How does a small protein grip a surface where greasy side chains lie beside a strand whose backbone needs hydrogen-bond partners? That is the problem posed by this site on aminodeoxychorismate synthase component 2. Every structure here is predicted, and every binding outcome is inferred from those structures, not measured.

Target sequence: MSSHPAPVRQDEAGISLDVIRHYAGRLPILGVCLGHQAMAQAFGGKVVRAAKVMHGKTSPITHNGVGVFKGLANPLTVTRYHSLVVEPDSLPECFEVTAWSETREIMGIRHRQWDLEGVQFHPESILSEQGHQLLANFLHR

Starting binder: QREAILIFSAELEIGDKEYEAELIFLLGPEGESYIFEQPYSEDDEELTDEQYEEAEKYFDSVLKLLRKILKENQ

Computed backbone of the complex, before any changes:
Amino acid sequence: MSSHPAPVRQDEAGISLDVIRHYAGRLPILGVCLGHQAMAQAFGGKVVRAAKVMHGKTSPITHNGVGVFKGLANPLTVTRYHSLVVEPDSLPECFEVTAWSETREIMGIRHRQWDLEGVQFHPESILSEQGHQLLANFLHR
Amino acid sequence: QREAILIFSAELEIGDKEYEAELIFLLGPEGESYIFEQPYSEDDEELTDEQYEEAEKYFDSVLKLLRKILKENQ
């Protein structure tokens, strides 16, 4: 631990990618922030720098009321802390987009067949509107 | 309760430093388990004890939230 660097992040070799590749289609998975990005990458999506880096700021998103967004307010105010986003044109066709930022960045994805969802924002943050309910939608379904 | 996996991989900020952290929460038939990856900073390969404590606090708060949600449905 002390004198060693944290694991070097490697998009194709990261633990998140390995977990997604092994369990996709076998167990429900929800990916949050970098986990959402890893989910898209596992199926061939590209992760690129966001046009604007978000450092713990809230912003509104819109969503389509499915998956983890069922029964939530629309628009929904969420906490974003990210420098990267999934490139929209690279999103594999097996995923649908479920949420968008005001500038049309992907804020949520859902696999069309399997119980796999991702959100780019932080529902665990106290500043995220209905974040507890979003997580409950996943855990109780 | 169903079996499920949640992946909280996030960029975290403490003071003027940013680091990456990952928590994988696994809900299985025998209960829950989790994996912490050690957080790291891109501009400094070593974290101070204070930075590690802040990362642990963050993950502990996430775990408490998840456990609370699971109990509310039981």

The binder pairs its first strand with a target strand and lays its helix against a target helix. Each candidate is compared with the reference, the best design so far, and its substitutions are dropped unless it becomes the new reference.

What does E45K/E72D do?

Result: Predicted binding is about the same. The charge reversal in a binder loop and the shorter acid in its helix both fall at positions with no lasting target contact, before or after.

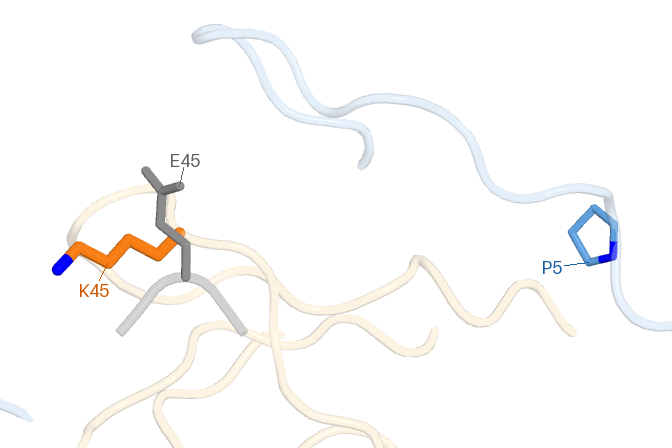
E45K is shown near target P5, with the old side chain gray, the new one orange and the target blue. The close-ups each come from a single predicted structure, whose polar contacts are dashed; some don't hold up in repeat predictions, and the text doesn't count them.

How does E11F/I69V fare?

Result: The model finds binding about as likely. On the first strand, F11 still meets target Y81 but cannot make the glutamate's hydrogen bond to target S83. In the helix, the smaller V69 loses target L135 while keeping H132, A136 and L139.

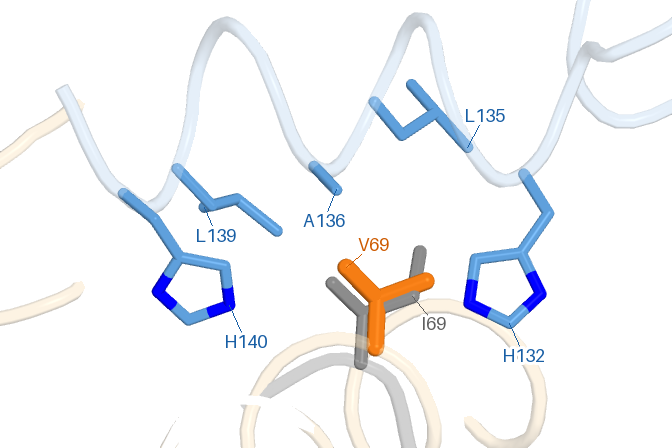
I69V is shown with target H132, L135, A136, L139 and H140.

What follows from E13I/L70I?

Result: Predicted binding hardly moves. First-strand position 13 trades a hydrogen bond to target Y81 for nonpolar contact with it. In the helix, I70 rests against target L139 as leucine does.

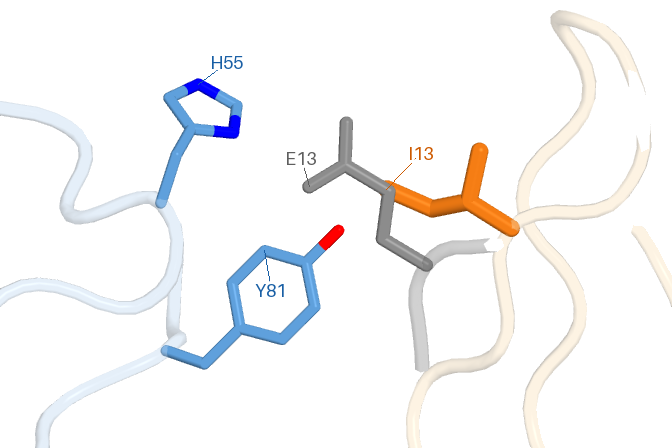
E13I is shown with target H55 and Y81.

What happens with L65Q/E72R?

Result: Modelled binding stays level. In the helix, Q65 loses target L135 but hydrogen-bonds to target H132 and the E124 backbone, so polar contacts may offset the lost hydrophobic one. Binder position 72 remains unengaged.

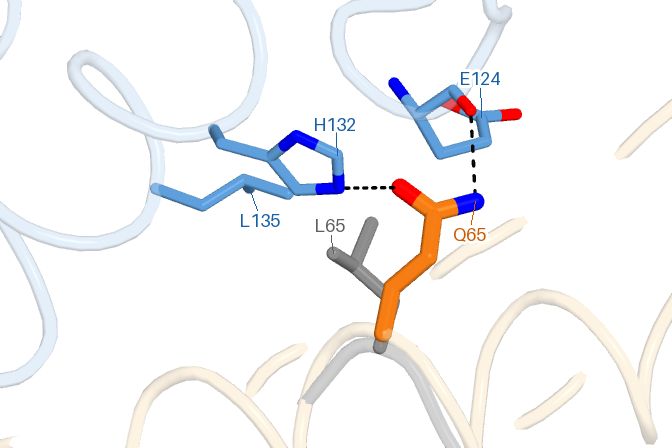
L65Q is shown with target E124, H132 and L135.

How does E20R/P39W compare?

Result: It is about as likely to bind, by the model. Second-strand position 20 leans on target L34 with either charge, probably through its carbon stem. Loop residue W39 gains a backbone hydrogen bond to target V8, while neighbouring binder Y40 loses contact with target P7 and its bond to R9.

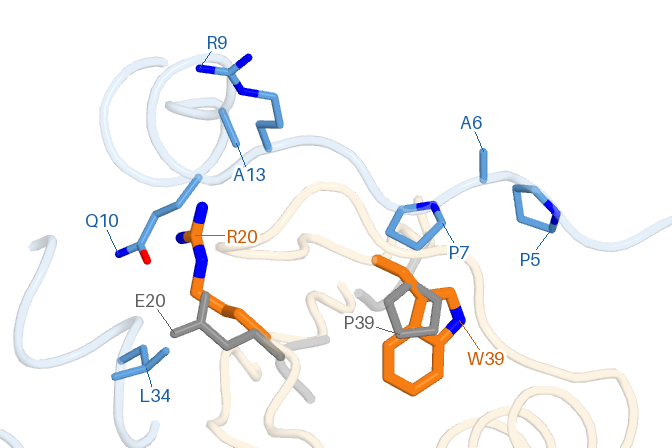
E20R/P39W is shown with target residues including P7, R9 and L34.

What is the effect of E3P/I7L?

Result: Predicted affinity is essentially unchanged. Loop residue P3 keeps the contact with target L27. First-strand L7 leaves target G35 and reaches S16 and V19, retaining I20, I29 and the backbone pairing. Either aliphatic shape seems to suit this hydrophobic patch.

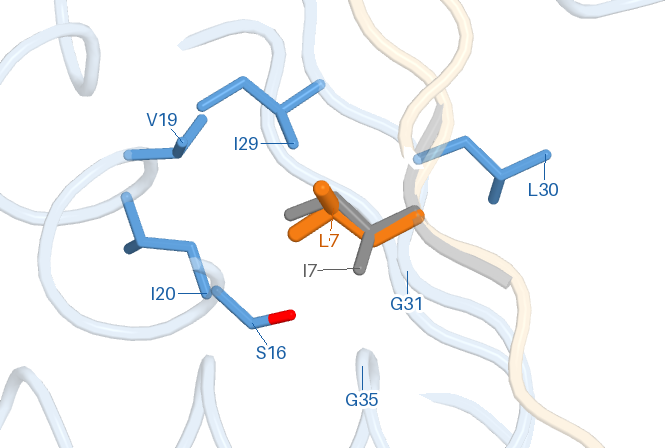
I7L is shown with target residues including S16, V19, I20 and I29.

What does L6F/I7K do?

Result: This candidate is predicted to bind far more weakly. On the first strand, F6 adds target L135 to the contacts with L30, F138 and L139. K7 keeps the backbone pairing and hydrogen-bonds to target S16, but loses I29. Burying a charge beside target I20 is the likeliest cost, although the bulkier F6 may contribute.

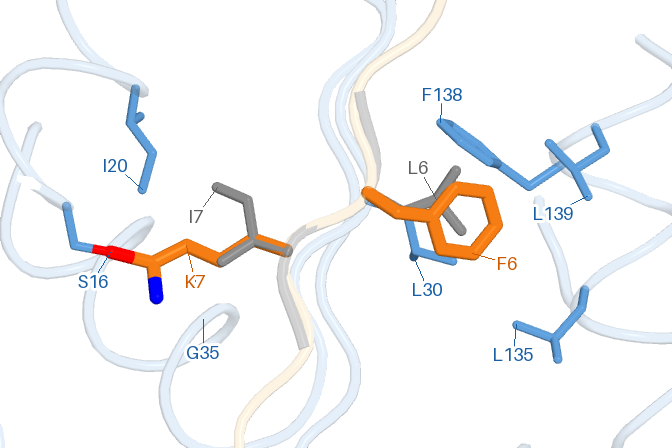
L6F/I7K is shown with target residues including S16, I20, L30 and F138.

How does S9Q/E22P fare?

Result: The prediction barely shifts. First-strand Q9 preserves serine's hydrogen bond to target S16 and its backbone bonds to V32 and L34. Second-strand P22 gives up the glutamate's bond to target S16, which therefore seems dispensable here.

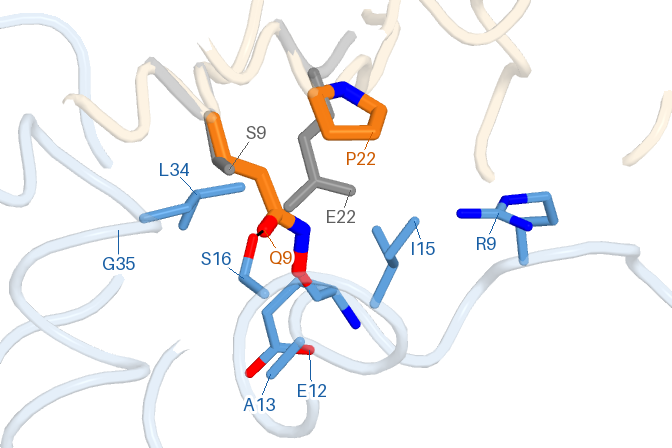
S9Q/E22P is shown with target residues including I15, S16 and L34.

What happens with E13I/Q51A?

Result: It is predicted to bind more tightly and becomes the reference. Position 13 loses its hydrogen bond to target Y81, and the isoleucine settles against target H55, whose ring can suit a nonpolar neighbour. Binder I7 also picks up target S16. Helix position 51 has no stable contact either way, though alanine generally favors helices. Since E13I makes little difference alongside L70I, the credit belongs to the pair.

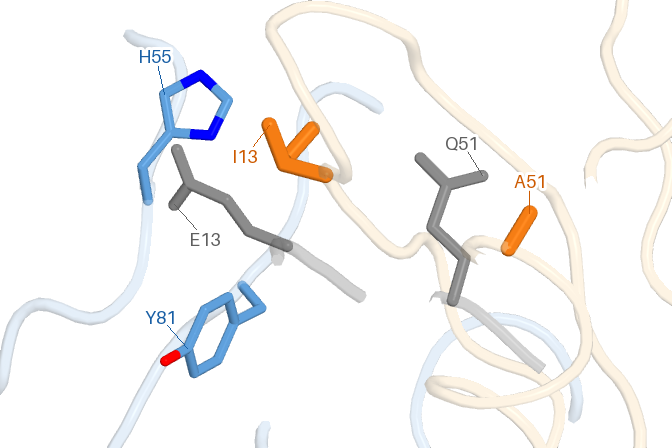
E13I/Q51A is shown with target H55 and Y81.

What follows from E20Y/E22Q?

Result: Modelled binding roughly matches the new reference. On the second strand, Y20 lies against target L34 as glutamate does, and Q22 turns a glancing contact with target S16 into a hydrogen bond. Binder E37 meanwhile loses target I15.

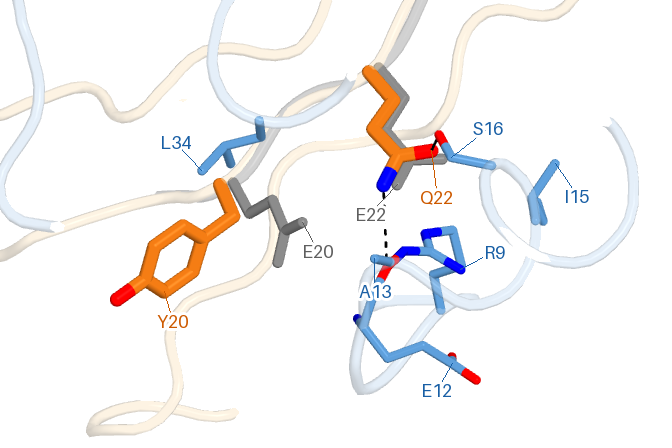
E20Y/E22Q is shown with target residues including I15, S16 and L34.

How does L12V/A21S compare?

Result: It is more likely to bind, by the model, and both substitutions join the reference. Neither position, on the first and second strands respectively, holds a target contact before or after, so the contacts do not explain the gain. Valine's preference for strands might steady the sheet, but neither substitution is tested alone.

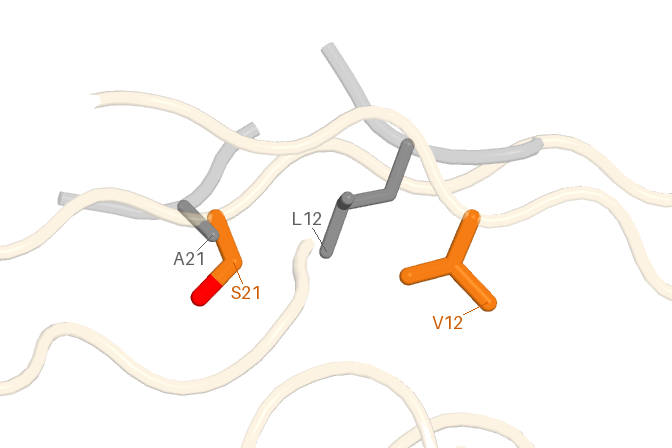
L12V/A21S is shown, with no target residue close enough to draw.

What is the effect of I7L/Y58H?

Result: Predicted binding remains similar. L7 adds target V19 and I29 to the isoleucine's contacts. In the helix, the shorter H58 only grazes target E124, losing tyrosine's hydrogen bond. The two effects may cancel, or both may be small.

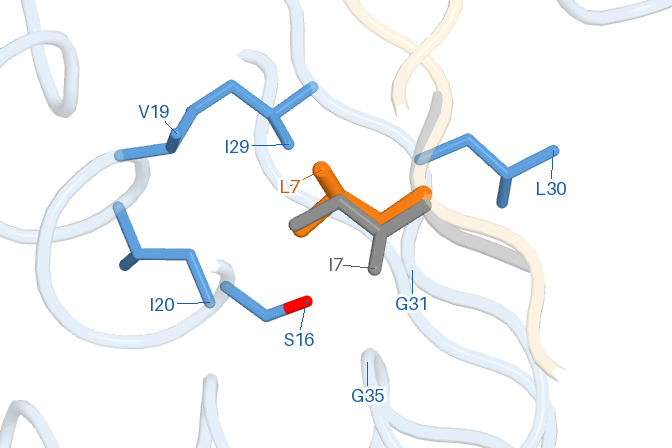
I7L is shown with target residues including V19, I20, I29 and G35.

What does S33Q/E72Q do?

Result: The model sees little difference. Third-strand position 33 stays out of steady contact, and helix residue Q72 comes only within brushing distance of target H140.

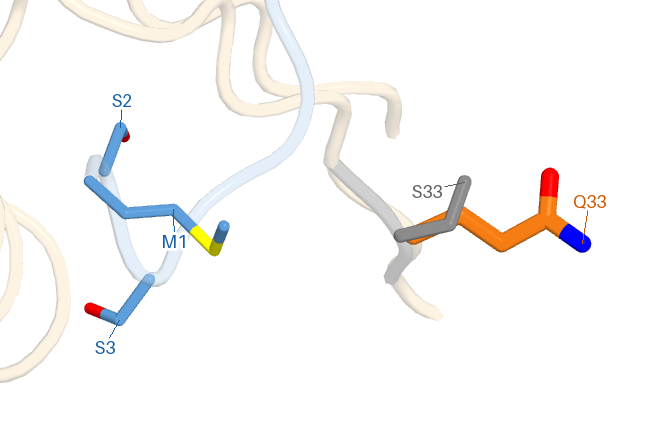
S33Q is shown with target M1, S2 and S3.

How does A4V/L26I fare?

Result: Expected affinity is much the same. The larger V4, on the first strand, reaches target P28 as well as F138, while nearby binder L6 loses target L139. Second-strand position 26 engages the target with neither side chain.

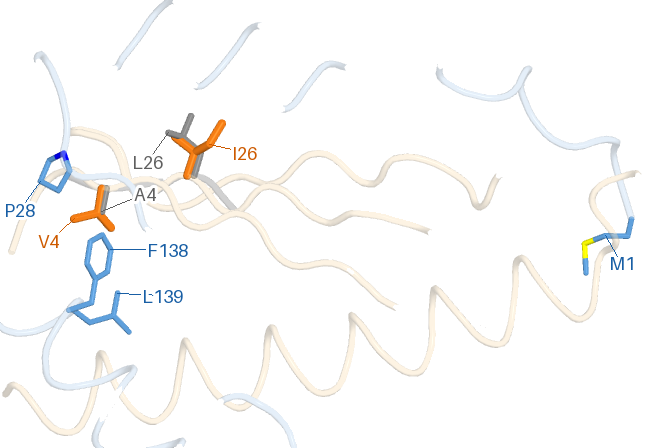
A4V/L26I is shown with target M1, P28, F138 and L139.

What happens with E37M/L70T?

Result: Binding is about equally likely, by the model. On the third strand, M37 swaps a faint contact with target R9 for packing against I15. In the helix, the small, polar T70 nearly lets go of target L139, so one hydrophobic contact may simply replace another.

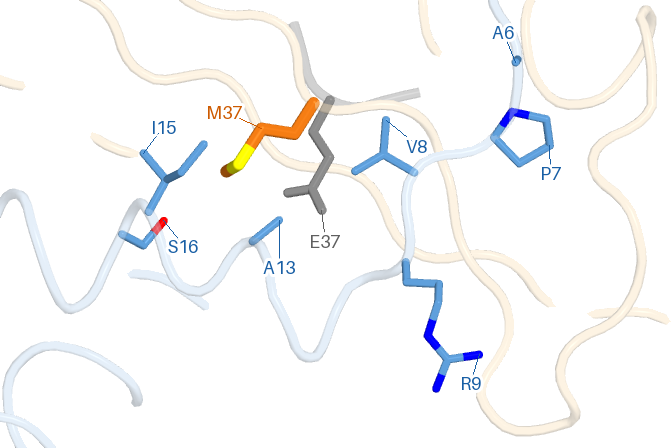
E37M is shown with target residues including R9, I15 and S16.

What follows from E3M/S9L?

Result: The candidate is far less likely to bind, by the model. Loop residue M3 still touches target L27. First-strand L9 stays against target L34 but loses serine's hydrogen bond to that residue's backbone, and binder L6 loses target L139. Given that P3 and Q9 are tolerated, a bulky side chain unable to hydrogen-bond at position 9 is the probable cause, though it is not isolated.

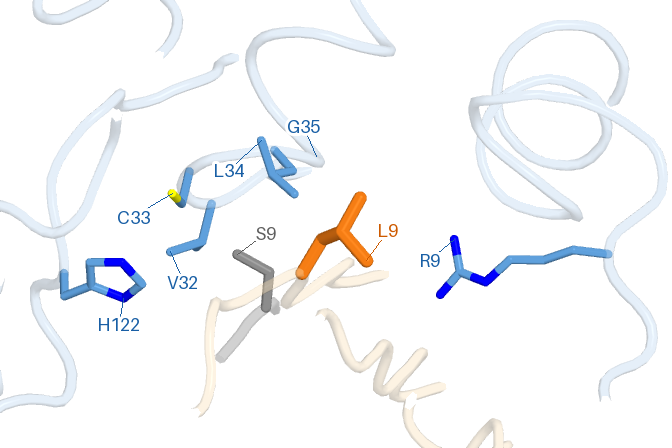
S9L is shown with target residues including V32, C33, L34 and G35.

The best design overall carries L12V/E13I/A21S/Q51A and is predicted to bind more tightly than the start, with a confidently modelled interface.

Final binder: QREAILIFSAEVIIGDKEYESELIFLLGPEGESYIFEQPYSEDDEELTDEAYEEAEKYFDSVLKLLRKILKENQ

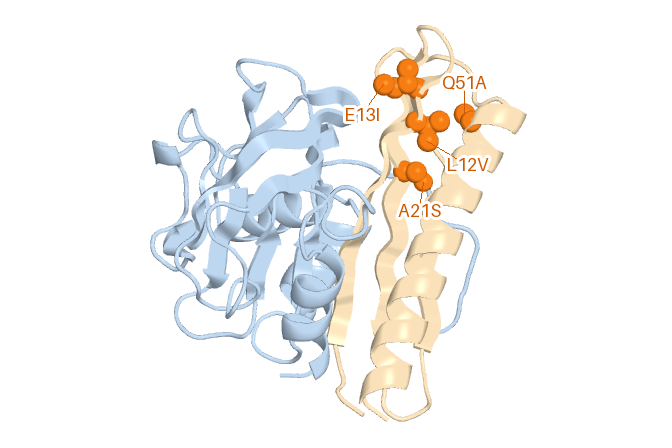
The final complex is shown with the target pale blue, the binder pale orange and the substituted side chains as orange spheres.

The predictions favor a binder whose first strand pairs with the target backbone around L30 and V32 and presents hydrophobic side chains at positions 5 to 8. Binder position 7 accepts isoleucine or leucine, and position 9 accepts serine or glutamine, both able to hydrogen-bond. In the binder helix, L65, I69 and L70 cover the target patch around L135 and L139, while Y58 bonds to target E124, though each tolerates the replacements tried.

The predicted gains come in pairs: isoleucine at 13, near target H55, with alanine at 51, and valine at 12 with serine at 21, neither in steady contact. Changing peripheral charges offers little. The predictions argue against lysine at binder position 7 and leucine at position 9, with the caution that each is seen only alongside a second substitution.